Engineer: The starting design is a 93-residue minibinder: SPFLTIDELVDLVEREPSVLDGIANWIDDNGADASVQEMIAEVREGARAGPPALRAALRRAARAVEGLSPEQREIVDELQAQLRRLRDERRRQ
Its target is a MADF domain-containing protein from Arctia plantaginis, possibly just one domain: MNEELLISLVQKYRELYDLGDPRYHDEQRRMNIWQEIAQILNETPANCKERWKRIRDNYRRAKKLRVTKSGQAATNIKPIRFDKELSFLSPFICNEHNKI

Structure prediction before any mutation:
């Protein structure tokens, strides 16, 4: 699956990631969006949604790791995968309480 | 504090009841396990019964957060940050 294209398609639809969007709660609208994304990618809607959850969860985890690491552990940290492509998510997964 | 109080959550839900449907979608999207999903389901039941029941459900949820795994606790913390941004957006309008 073309993951960069998947990310760019999700970015177009605030209903998929912005809790404040007026239609975020609209399950039929969200379902229709995943069907459209799946058609473009030649995938099932379930596979697209599952892949997106994995990409987002990995990004959230990678961002958390950079906040909580210091010293010698920082020298082993790999670049964040899709960091530039996923930057639109920062307001929705970054906050003052990402530290543990 | 970046987190909403129970009073602020009750006010948000009363002004915009669809917020709870959005929260249910959000936790599903963001990897909530059964413990967080049950927590949110109890809050939604409380809201249907009215403000005193909603407040009681939110107090139980706040206590239940202390028993979550670190990963699930983070999901709840992120949800709270999202709800704070929503509140702030509504206040500007």
């Amino acid at each position: 699956m073309n993951e960069e294209l998947l990310i760019s398609l999700v970015q177009k639809y605030r209903e998929l990631y912005d809790l404040g969007d007026p239609r975020y709660h609209d399950e039929q609208r969200r379902m229709n969006i995943w069907q459209e994304i799946a058609q473009i990618l030649n995938e099932t809607p379930a596979n697209c949604k599952e892949r997106w959850k994995r990409i987002r969860d990995n990004y959230r985890r990678a961002k958390k790791l950079r906040v909580t690491k210091s010293g010698q552990a920082a020298t082993n940290i790999k670049p964040i995968r899709f960091d530039k492509e996923l930057s639109f998510l920062s307001p929705f997964i970054c906050n003052e309480h990402n530290k543990i | 504090s970046p987190f909403l109080t129970i009073d602020e959550l009750v006010d948000l839900v009363e002004r915009e009841p669809s917020v709870l449907d959005g929260i249910a979608n959000w936790i599903d999207d963001n990897g909530a396990d059964a413990s967080v999903q049950e927590m949110i389901a109890e809050v939604r039941e409380g809201a249907r019964a009215g403000p005193p029941a909603l407040r009681a459900a939110l107090r139980r949820a706040a206590r239940a957060v202390e028993g979550l795994s670190p990963e699930q606790r983070e999901i709840v913390d992120e949800l709270q940050a999202q709800l704070r941004r929503l509140r702030d957006e509504r206040r500007r309008q």
How do they sit together?

Analyst: All structures and outcomes here are computed predictions, with nothing measured. Binder helix 2 lies against target L19, Y24, H25, R30, K53, R56 and R60. Binder helix 5 meets target L19, R60, K64 and F92, and an early binder loop touches target H97. Each step changes the binder and is compared with the template, the best design so far.

Engineer: What happens with E to L at position 71 and Q to K at position 82?

Analyst: The pair ranks far worse, with no reliable placement on the target. Binder E71 has no stable contact, whereas Q82 rests on target F92 and hydrogen-bonds to its backbone. Losing that bond may matter, but neither substitution is isolated.

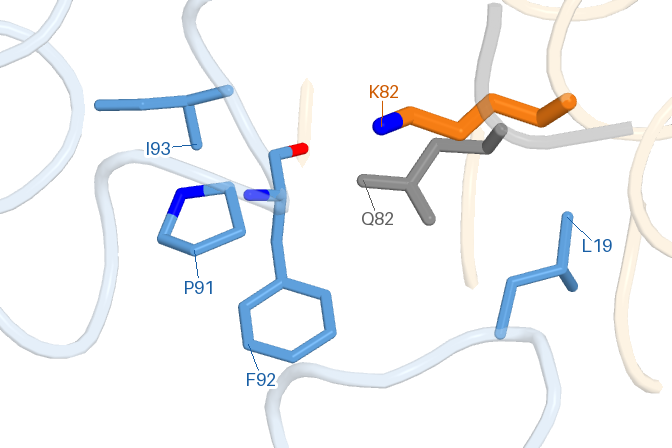
Q to K at position 82, with the old side chain gray, the new one orange, and target L19, P91, F92 and I93 blue. Each close-up shows one of several predicted models, with close polar atoms joined by dashes; the description keeps to bonds found in a majority of the models.

Engineer: And D to W at position 28 with L to F at position 83?

Analyst: That is far inferior by the score, and the binding arrangement becomes uncertain. Binder D28 forms a salt bridge with target K53, and binder L83 nestles against target L19. Both replacements are bulkier, and either might fit poorly.

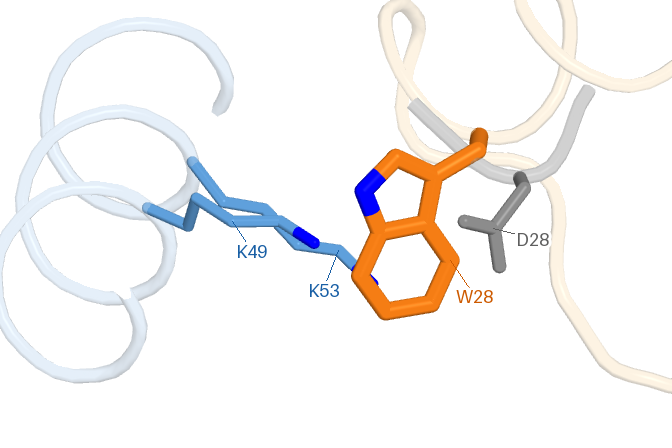
D to W at position 28, near target K49 and K53.

Engineer: What about L to A at position 79?

Analyst: It ranks far worse, with no dependable docking. Binder L79 only grazes target L19, so that contact hardly explains it. The leucine may instead support the binder's own fold.

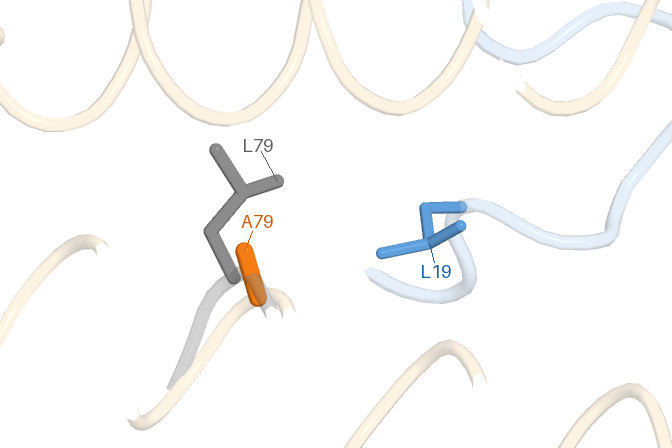
L to A at position 79, near target L19.

Engineer: How does D to E at position 28 fare?

Analyst: The ranking is essentially unchanged. The longer acid merely brushes target K53, losing the salt bridge and backbone hydrogen bond, which suggests these contribute little.

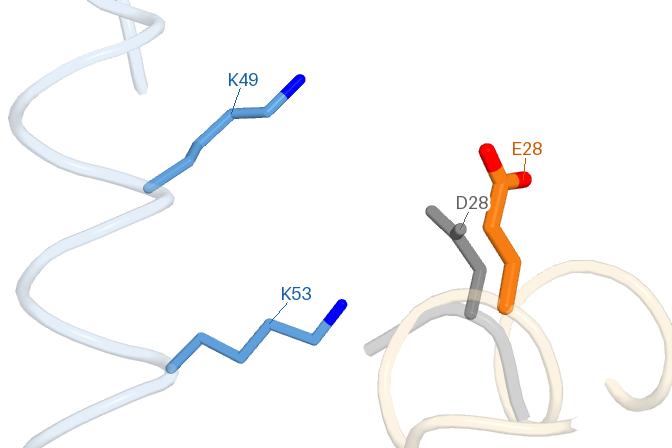
D to E at position 28, with target K49 and K53.

Engineer: And N to D at position 30?

Analyst: By the score, it is far inferior. Binder N30 hydrogen-bonds to target R56 and R60, while aspartate keeps only a salt bridge to R56. Binder N25 and W26 also lose packing on target Y24 and L19, respectively. The neutral amide seems to seat helix 2 better, despite the positive surroundings.

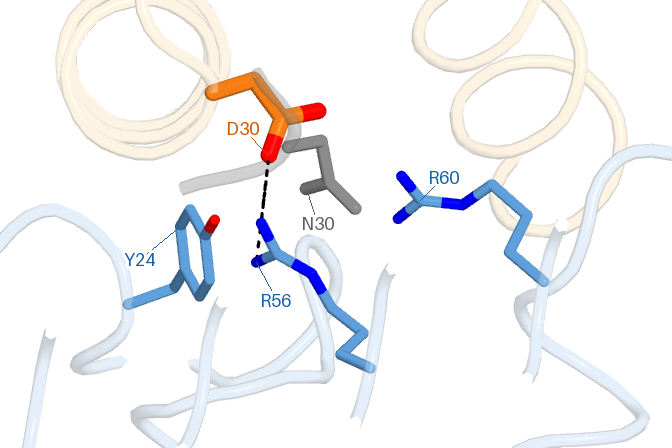
N to D at position 30, with target Y24, R56 and R60.

Engineer: What comes of L to P at position 83 with R to L at position 90?

Analyst: This ranks far worse and yields no trustworthy complex. Binder L83 contacts target L19, while binder R90 skims target G20. Proline tends to break helices, making it a plausible but unproven cause.

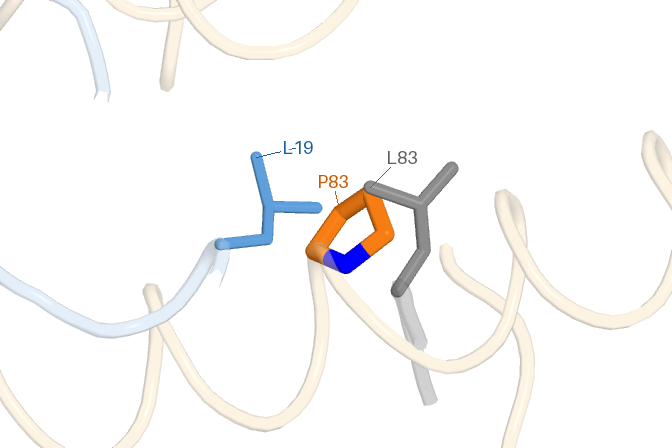
L to P at position 83, beside target L19.

Engineer: Take D to Q at position 28 and A to T at position 81.

Analyst: The design stays about level. Binder Q28 has no lasting contact, again suggesting the bridge to target K53 is dispensable. Binder T81 leans on target C94, where alanine only grazed target N95, for no net gain.

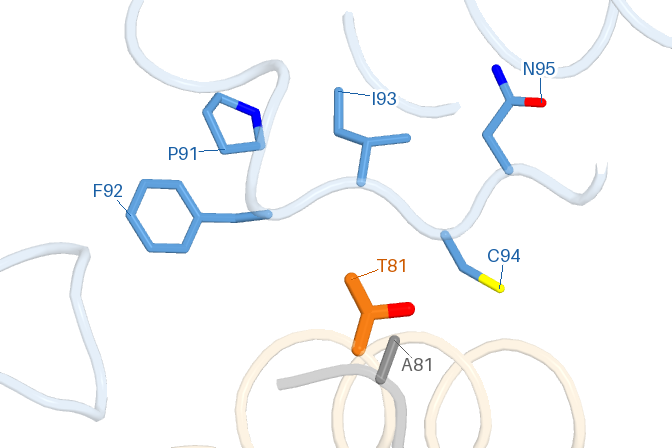
A to T at position 81, with target residues P91 through N95.

Engineer: How about N to D at position 25 with E to V at position 71?

Analyst: Together they rank worse. Binder N25 hydrogen-bonds to target E27 and the backbone of target Y24 and H25, but aspartate scarcely reaches the latter two. Repulsion from E27 is plausible. Binder position 71 has no steady contact either way, though its substitution could still contribute.

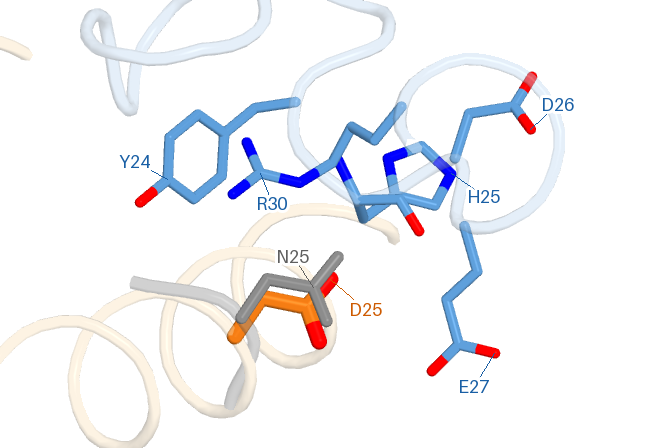
N to D at position 25, with target Y24, H25, D26, E27 and R30.

Engineer: What do S to T at position 18 and W to Y at position 26 do?

Analyst: The pair is superior by the score and becomes the template. Binder T18 keeps serine's contact with target H25. Binder Y26 still lies against target L19 and Y24, without tryptophan's backbone hydrogen bond. Binder Q82 gains contacts with target L19 and P91, and binder L86 with target G20. Helix 5 may settle closer, though neither substitution can take sole credit.

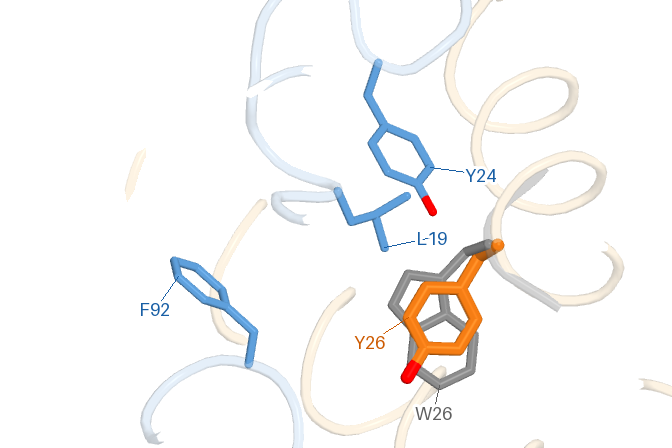
W to Y at position 26, with target L19, Y24 and F92.

Engineer: And D to N at position 21?

Analyst: It ranks far worse. Where aspartate hardly meets target H25, asparagine bonds to its backbone and also touches target E27. However, binder T18 loses target H25, and binder D28 and N30 lose hydrogen bonds to target K53 and R60. The new contacts may pull helix 2 out of position.

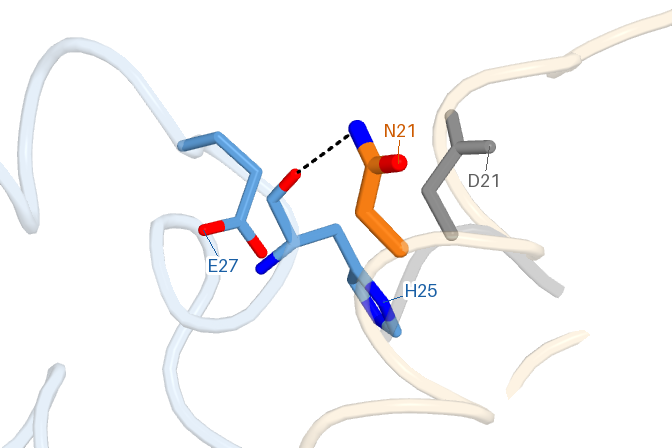
D to N at position 21, with target H25 and E27.

Engineer: What about E to D at position 78?

Analyst: There is no appreciable change in rank. The shorter acid trades a salt bridge with target R60 for one with target K64. Binder R85 gains packing on target F92 while helix 2 sheds some contacts, so the effects may cancel.

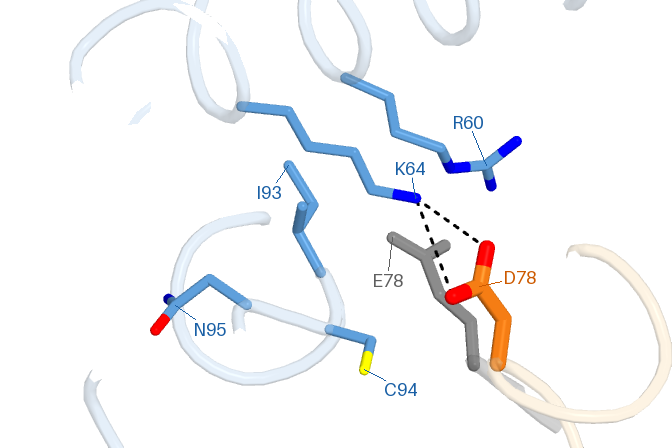
E to D at position 78, with target R60, K64, I93, C94 and N95.

Engineer: How does E to F at position 74 compare?

Analyst: It is inferior by the score. The ring lies against target R60 and K64 but cannot replace glutamate's salt bridge to K64. Charge pairing appears more useful here than added bulk.

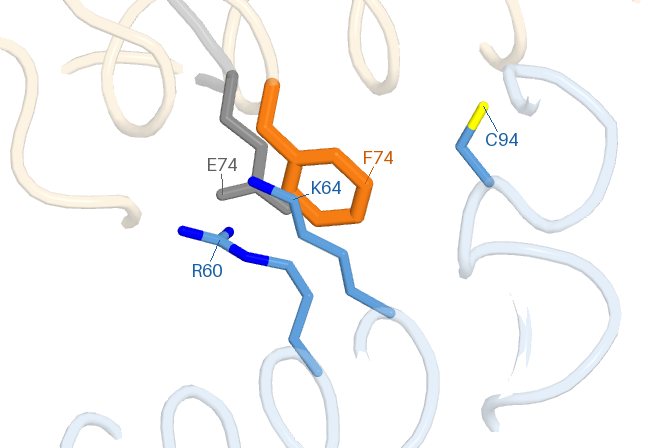
E to F at position 74, with target R60, K64 and C94.

Engineer: And R to A at position 85?

Analyst: It ranks about the same. In this template, binder R85 touches target P91 and hydrogen-bonds to its backbone. Alanine gives up both, so they seem expendable.

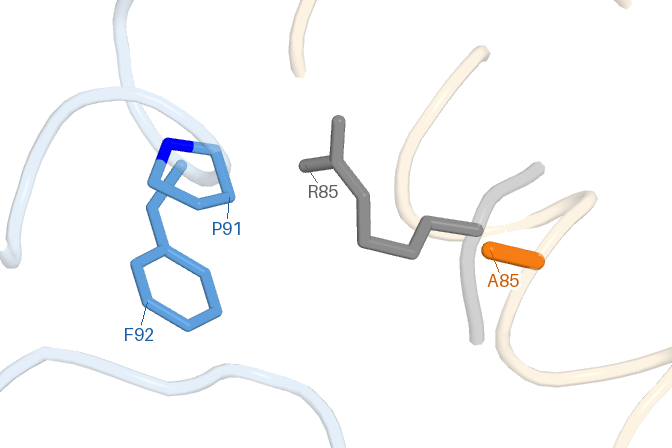
R to A at position 85, with target P91 and F92.

Engineer: Consider E to I at position 89 and R to I at position 90.

Analyst: The score hardly moves. Binder position 89 just brushes target G20 either way, and binder I90 loses arginine's hydrogen bond to the G20 backbone. Hydrophobic side chains apparently find little to grip here.

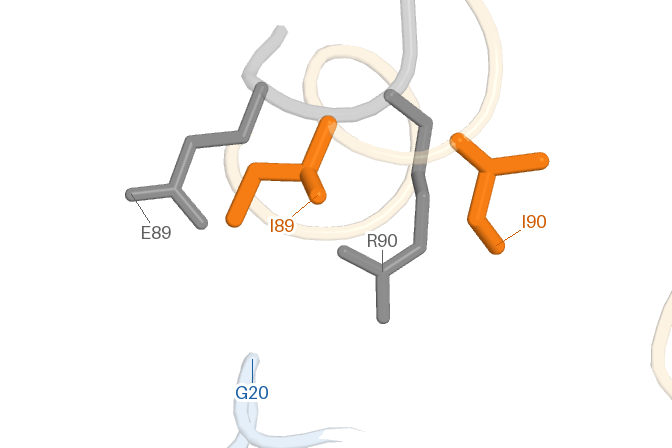
E to I at position 89 and R to I at position 90, near target G20.

Engineer: What if E to D at position 78 comes with L to V at position 86?

Analyst: That combination ranks better and is carried forward as the template. Binder D78 again switches from target R60 to K64. Binder V86 touches both target L19 and G20, where leucine met only G20. Since D78 alone makes no difference, the gain probably comes from the compact valine, at least in this pairing.

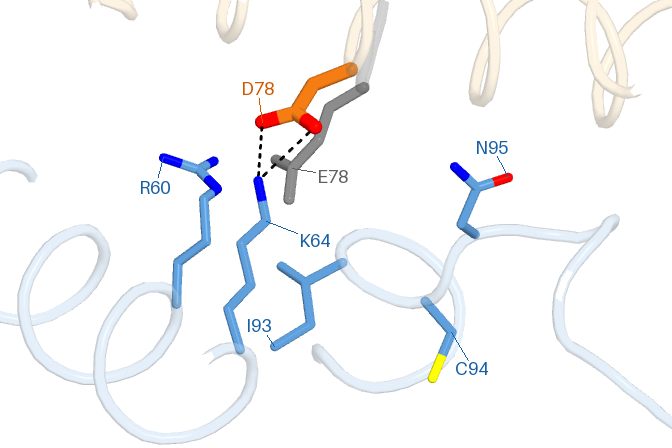
E to D at position 78, with target R60, K64, I93, C94 and N95.

Engineer: And N to H at position 25?

Analyst: Histidine is superior by the score, so the template adopts it. In the previous template, binder N25 bonds only to the backbone of target Y24 and H25. The new ring rests against target Y24 and R30 and hydrogen-bonds to R30, while binder D29 moves its salt bridge from target R30 to R56. A flat, polar ring seems to suit this spot by combining packing with hydrogen bonding.

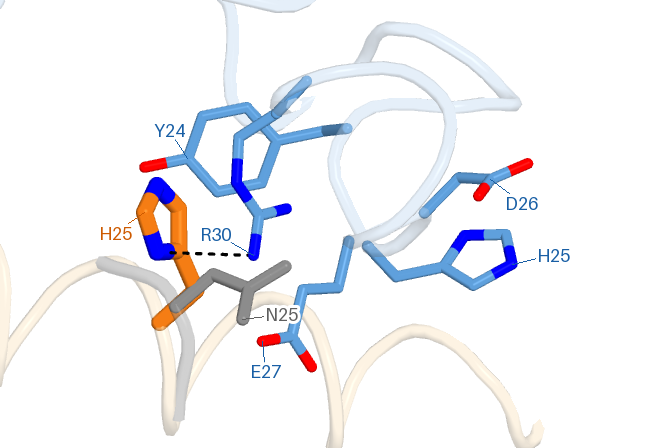
N to H at position 25, with target Y24, H25, D26, E27 and R30.

Engineer: What does R to E at position 85 do?

Analyst: It ranks far worse. Binder R85 now pairs with target D18 and lies on target F92. Glutamate holds neither, and binder Q82 loses its bond to target P91. Since an earlier template tolerates alanine, repulsion from D18 is a likelier cause than the missing arginine alone.

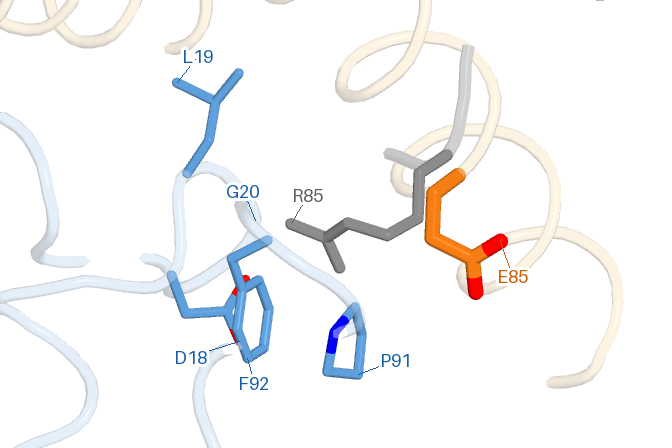
R to E at position 85, with target D18, L19, G20, P91 and F92.

Engineer: Which design is best overall?

Analyst: The one carrying binder T18, H25, Y26, D78 and V86. It ranks far better than the start, with a confidently predicted interface: SPFLTIDELVDLVEREPTVLDGIAHYIDDNGADASVQEMIAEVREGARAGPPALRAALRRAARAVEGLSPEQREIVDDLQAQLRRVRDERRRQ

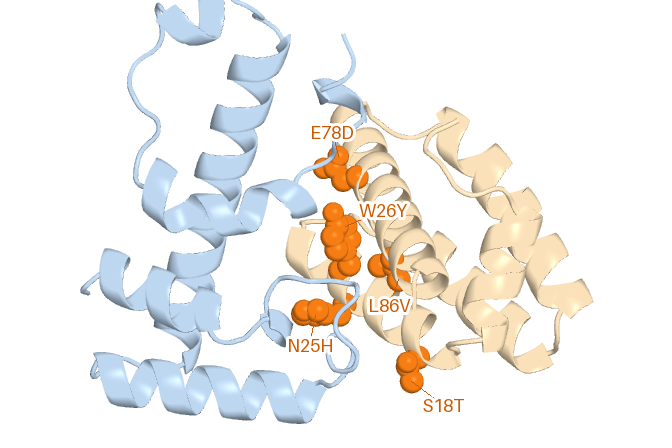
The final complex, with the target pale blue, the binder pale orange and side chains differing from the start as orange spheres.

Engineer: So what does this target want from a binder?

Analyst: On binder helix 2, the predictions favor a polar ring at 25 against target Y24 and R30, and tyrosine at 26 on target Y24, together with threonine at 18 on target H25. They keep an acid at 29 for target R56 and a neutral amide at 30 for target R60.

On binder helix 5, they favor acids at 74 and 78 facing target K64, and glutamine at 82 bonding to the backbone of target P91 and F92. Leucine at 83 and valine at 86 cover target L19. Arginine at 85 complements target D18, though alanine is tolerated earlier, as are some changes at binder 28, 81, 89 and 90.

In the binder, they argue against acids at 30 and 85, asparagine at 21, phenylalanine at 74 and alanine at 79. Aspartate at 25 and proline at 83 are suspect too, though each appears only in a pair.